Designing a nanobody against a Leptospira DUF3365 protein

The target was a DUF3365 domain-containing protein from Leptospira, possibly a single domain of the full protein. Its site combined one face of a helix with a neighbouring stretch of strand, loop and helix, offering both nonpolar patches and hydrogen-bonding groups. All structures and binding outcomes here were computed, and none was measured experimentally.

Target sequence: MIRFLILSLVLFSLQCKGNISDSEKEKQAVSLIGEMQKELLTNLTESIQTKGIEASITHCSKISPELENKLSHSGWNIKRISQKNRNPHHFPDVRQLAVLKQWETVLQEGKKPEVFISKEGSSFLVMKPILLAPNCVVCHGNDTEIDSKVRSKILEIYPNDKAIGYKTGDLRGAFVAEFKE

Starting nanobody, numbered sequentially rather than by an antibody scheme: QVQLVESGGGPVEAGGSLRLSCAASGRSFSQYDYAWFRQAPGKEREFLSVLLAITPEPSIADSVKGRFTMSRDPAKITVYLQMNGLKPEDTAVYYCAARDPMDVGDPTDPKGYDDWGQGTQVTVSS

In the starting model, the binder's CDR1 lay against target T42, T45, E46 and Q49, CDR2 touched I48, Q49, P134 and N135, and CDR3 reached L41 and L131. All three loops hydrogen-bonded to target N135. Every mutation below was in the binder.

With S30R in CDR1 and D103T in CDR3, the first candidate's predicted binding rose. S30 had hydrogen-bonded to target T45. Arginine gave that up, kept a backbone bond to Q49 and lay against E46 and Q49, where its positive charge plausibly suited the glutamate. Position 103 only grazed target A133 and P134 before and after. Both mutations were carried forward.

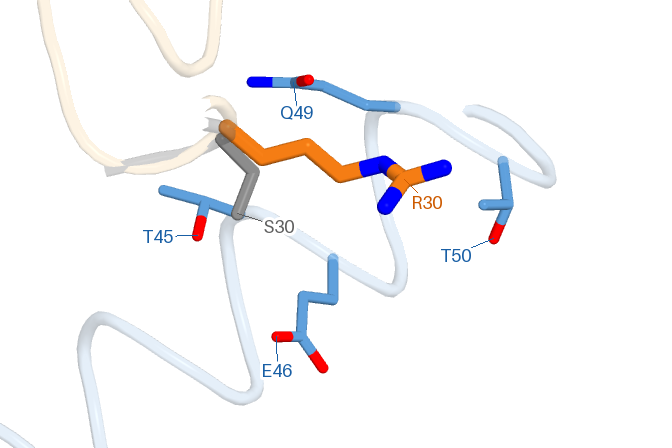
S30R beside target T45, E46, Q49 and T50, with the old side chain gray, the new one orange and target residues blue. In every panel, a dashed line is a polar contact in that particular model; some don't hold up in repeat predictions, and the text doesn't count them.

The candidate with L52V in CDR2 and M102R in CDR3, modelled with the target, seemed a far weaker binder than the best design so far. L52 had rested on target P134 and N135, and M102 on L41 and C136. The variant could not be placed reliably, but valine may have fallen short, or arginine may have brought charge onto a nonpolar patch. Neither was kept.

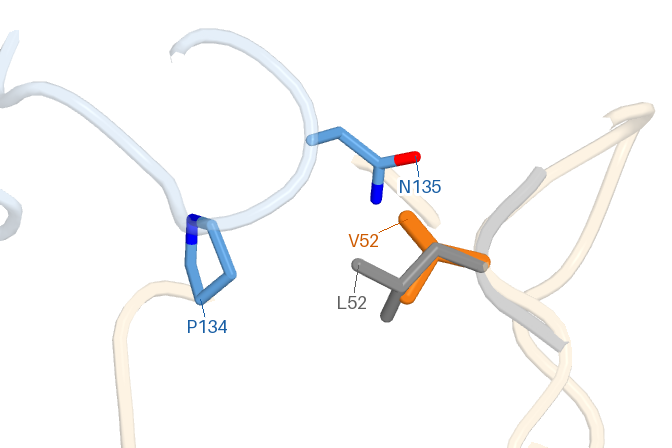
L52V, laid onto the earlier design's pose, near target P134 and N135.

Next came I54K and T55L in CDR2, with V104I in CDR3. The predicted hold on the target was much looser, and the mutations were dropped. I54 had nestled among target L44, T45, I48 and N135, T55 had skimmed N135 and V138, and V104 had leaned on L131. No dependable pose emerged, though lysine seemed a poor match for the largely hydrophobic surroundings of position 54.

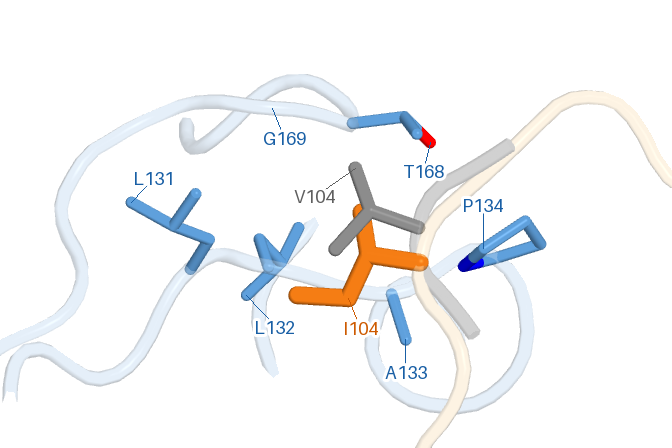
V104I, laid onto the earlier design's pose, near target L131, A133 and P134.

For the I54L and T55P candidate, the computed strength of binding grew. Leucine preserved the isoleucine's contacts, including the backbone hydrogen bond to target N135. Proline settled against N135 and V138, which threonine had only brushed, and its ring may also have stiffened CDR2. This became the best design so far.

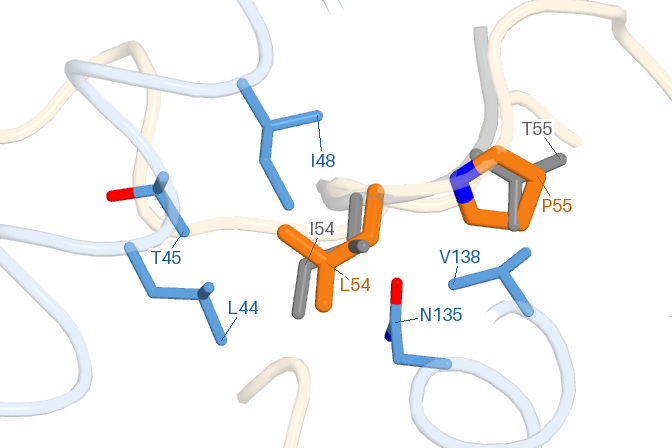
I54L and T55P among target L44, T45, I48, N135 and V138.

The candidate with D33T in CDR1 and P55A was predicted to bind far less avidly than the best design so far, and was set aside. D33 had hydrogen-bonded to target N135, whereas threonine scarcely reached it. Alanine made no lasting contact where proline had met N135 and V138. Either loss could have mattered.

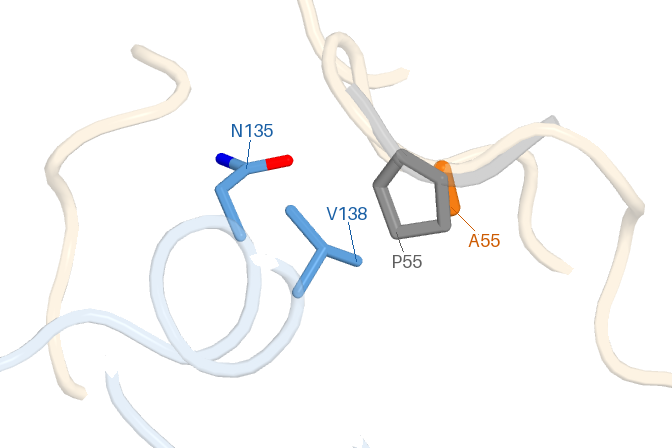
P55A near target N135 and V138.

With L52I, P101R and T103V in place, predicted binding fell sharply, and none was retained. L52 had covered target P134, while T103 was peripheral. P101 in CDR3 had pressed on target L41 and bonded to N135 through its backbone, so a flexible, charged arginine might have disturbed both interactions. The variant's position was too uncertain to confirm this.

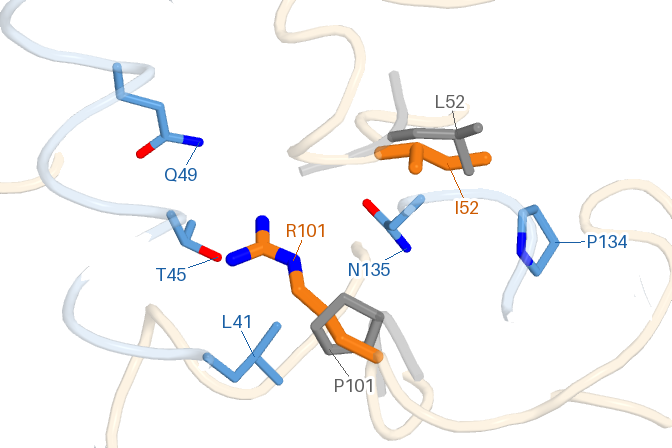
P101R and L52I near target L41, T45, Q49, P134 and N135.

The candidate with Q31D in CDR1 and P55I seemed about as strong a binder in the model as the best design so far, which stayed unchanged. Aspartate kept the glutamine's packing and hydrogen bond with target T42 and added a bond to T45. Isoleucine still touched V138 but no longer packed against N135. The gain and loss may have cancelled, or both may have been minor.

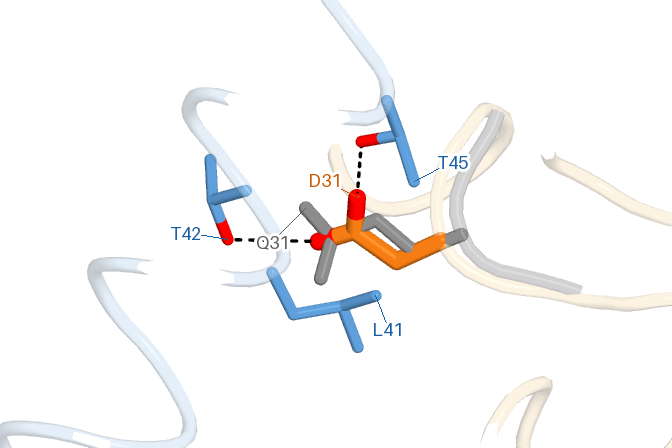
Q31D beside target L41, T42 and T45.

The next mutations were Q31R and, in CDR3, R99V. The computed hold was far looser, with no trustworthy pose, and both were discarded. Arginine might have been too long to preserve the bond from Q31 to target T42. R99 had hardly touched target P134, so its contacts offered little explanation.

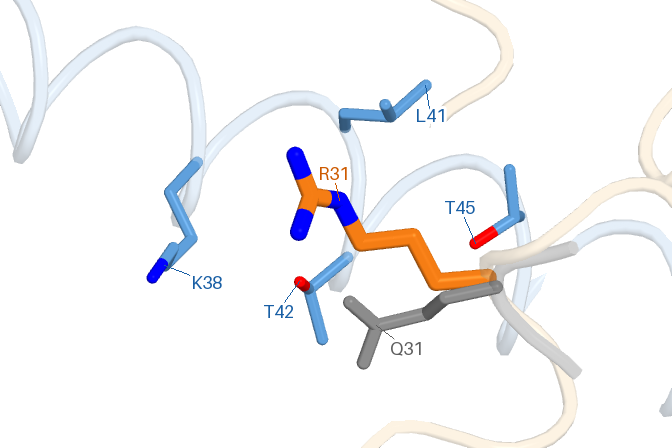
Q31R near target K38, L41, T42 and T45.

For L52S with P107V in CDR3, the predicted strength of binding shrank greatly, and neither went forward. Serine gave up the leucine's packing on target P134 and merely grazed N135, while valine lost the proline's faint touch on P134. Binder R30 gained a hydrogen bond to Q49, but binder A53 lost its backbone bond to N135, suggesting that L52 had helped seat CDR2.

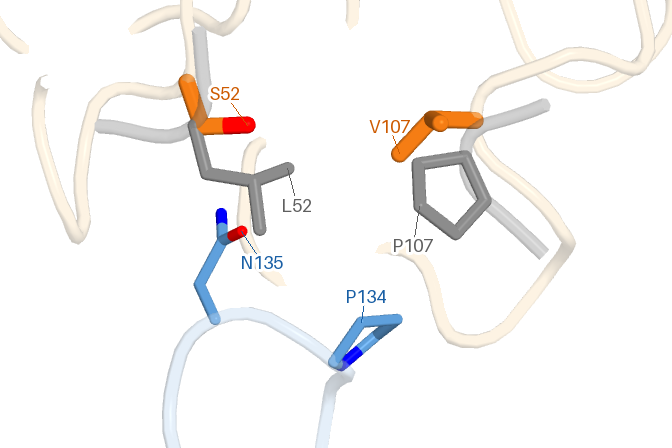
L52S and P107V near target P134 and N135.

The R30K and V104Y candidate was expected to bind much less avidly than the best design so far, and was not kept. In that design, R30 formed a salt bridge with target E46, and V104 sat on L131. Lysine preserved the charge, which made the bulky tyrosine a reasonable suspect, but the variant had no reliable pose to support that inference.

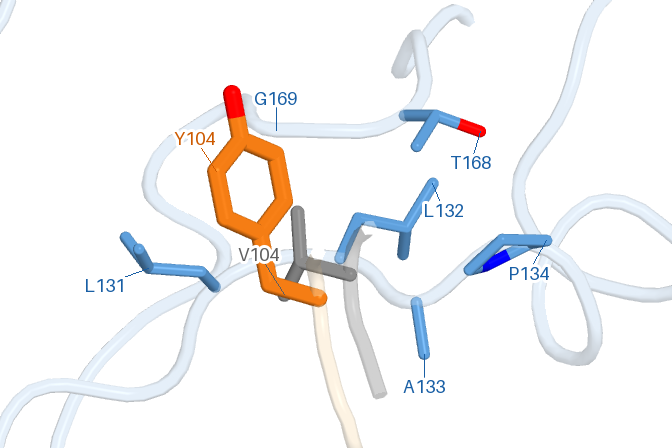
V104Y near target L131, A133, P134, T168 and G169.

With L54K and M102F in place, predicted binding dropped steeply, and both were abandoned. L54 had lain against target L44, T45, I48 and N135, and M102 by now touched only C136. The modelling again settled on no clear arrangement. Lysine at 54 had accompanied a large loss once more, consistent with a cost for burying charge, though the rigid phenylalanine might also have fitted poorly.

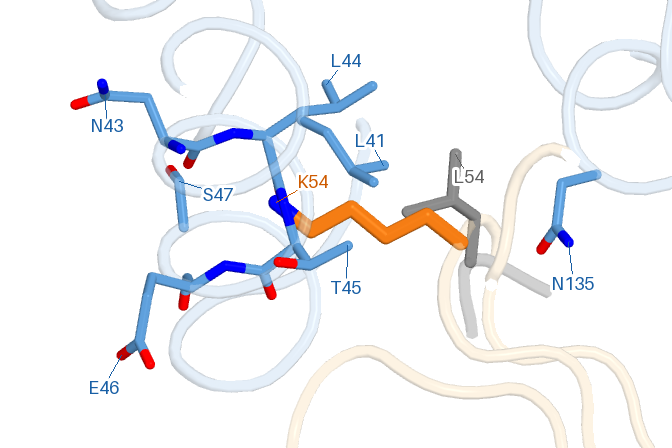
L54K, laid onto the earlier design's pose, near target L44, T45 and N135.

The candidate carrying A53S, V104M and G105I seemed a far weaker binder when modelled, and was passed over. A53 had made backbone bonds to target Q49 and N135, V104 had contacted L131, and G105 had skirted P134. Each replacement was larger, so crowding was possible, although the new contacts could not be determined.

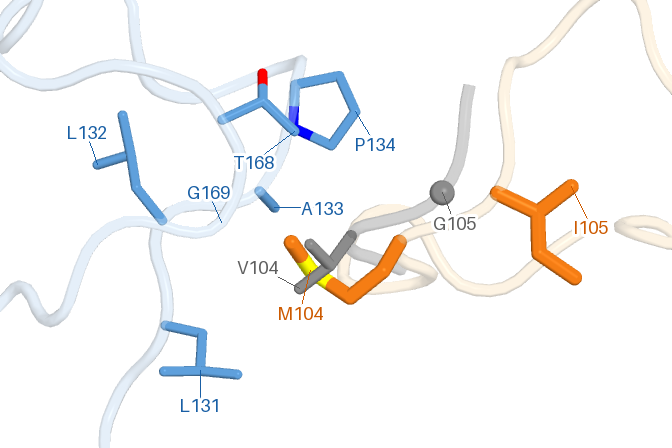
V104M and G105I near target L131, A133 and P134.

T103M and V104Q followed. The predicted hold was much looser, with no credible placement, and neither was adopted. T103 had only brushed target A133 and P134, whereas V104 had supplied a hydrophobic contact with L131 that polar glutamine would probably make less well.

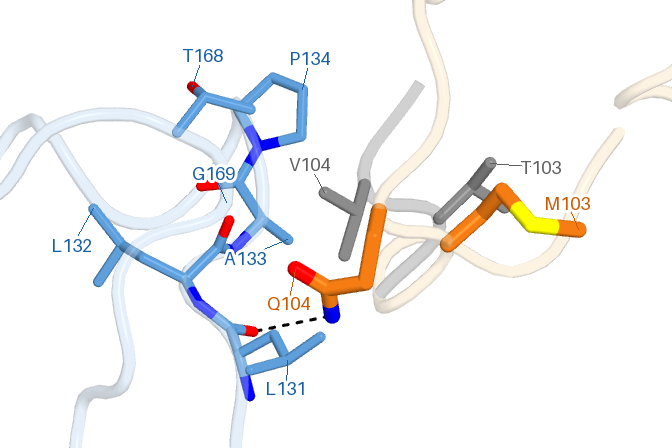
V104Q and T103M near target L131, A133 and P134.

For R30S, L54I and G105D, the computed strength of binding shrank, and the best design so far stood. Serine kept the backbone bond to target Q49 but lost the arginine's packing and its salt bridge with E46. Positions 54 and 105 kept the same contacts, making the arginine's removal the most visible explanation, though not an isolated one.

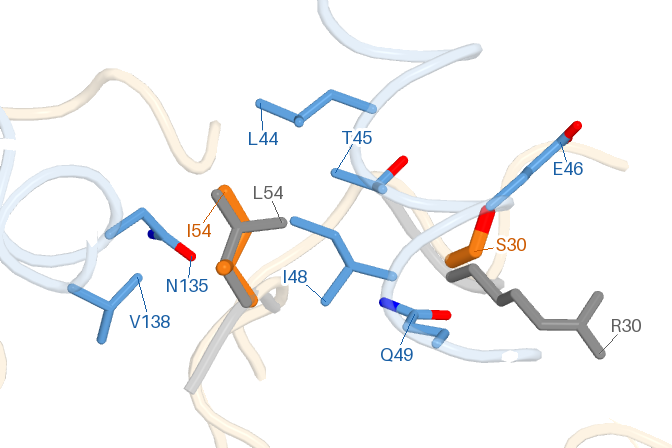
L54I and R30S near target L44, T45, E46, I48, Q49 and N135.

The candidate with Y32H, M102L and T108D was predicted to bind more avidly than the best design so far, and all three were kept. Leucine at 102 packed against target Q37 and L41 instead of C136, plausibly a better hydrophobic fit. Positions 32 and 108 made no stable target contact before or after. Binder Q31 shifted its hydrogen bonding from T42 to T45 and E46, so indirect effects may have contributed.

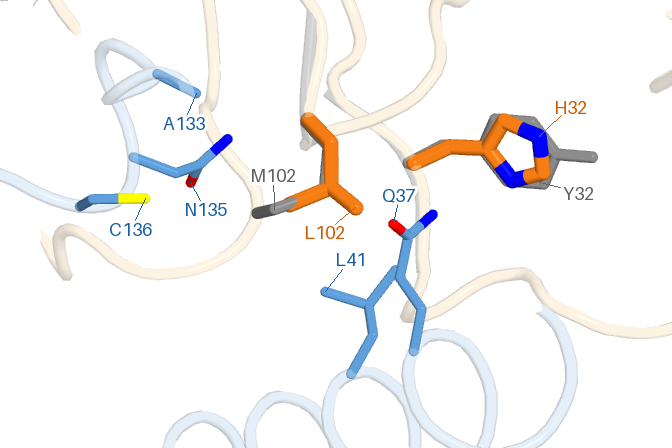
M102L and Y32H near target Q37, L41, A133, N135 and C136.

That candidate was the best overall, with a confidently modelled interface and predicted binding far stronger than at the start. It carried S30R, Y32H, I54L, T55P, M102L, D103T and T108D.

Final sequence: QVQLVESGGGPVEAGGSLRLSCAASGRSFRQHDYAWFRQAPGKEREFLSVLLALPPEPSIADSVKGRFTMSRDPAKITVYLQMNGLKPEDTAVYYCAARDPLTVGDPDDPKGYDDWGQGTQVTVSS

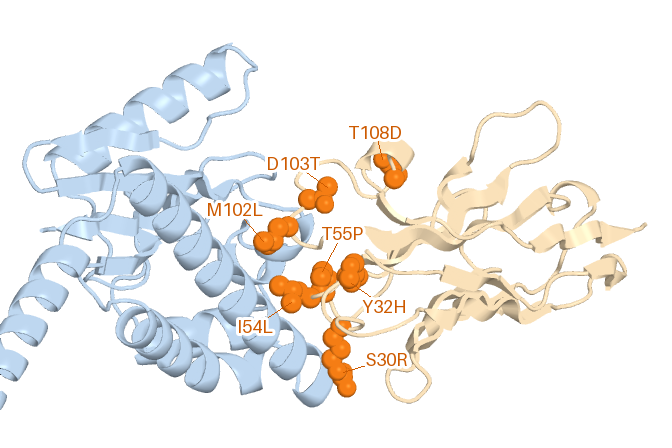
The whole final complex, with the target pale blue, the binder pale orange and side chains differing from the start as orange spheres.

The predictions favored a binder that surrounded target N135 with hydrogen bonds, from D33 and the backbones of A53, L54 and P101. Along the helix, they favored arginine at binder position 30 facing E46, and glutamine or aspartate at 31 near T42 and T45. Elsewhere they favored nonpolar side chains: leucine at 52 on P134, leucine or isoleucine at 54 against L44 and I48, proline or perhaps isoleucine at 55 on V138, P101 and L102 on L41, and valine at 104 on L131.

The predictions disfavored candidates with positive charge at 31, 54, 101 or 102, or with any tested replacement of L52 or V104. Because mutations always came in groups, these preferences remained inferences about individual positions.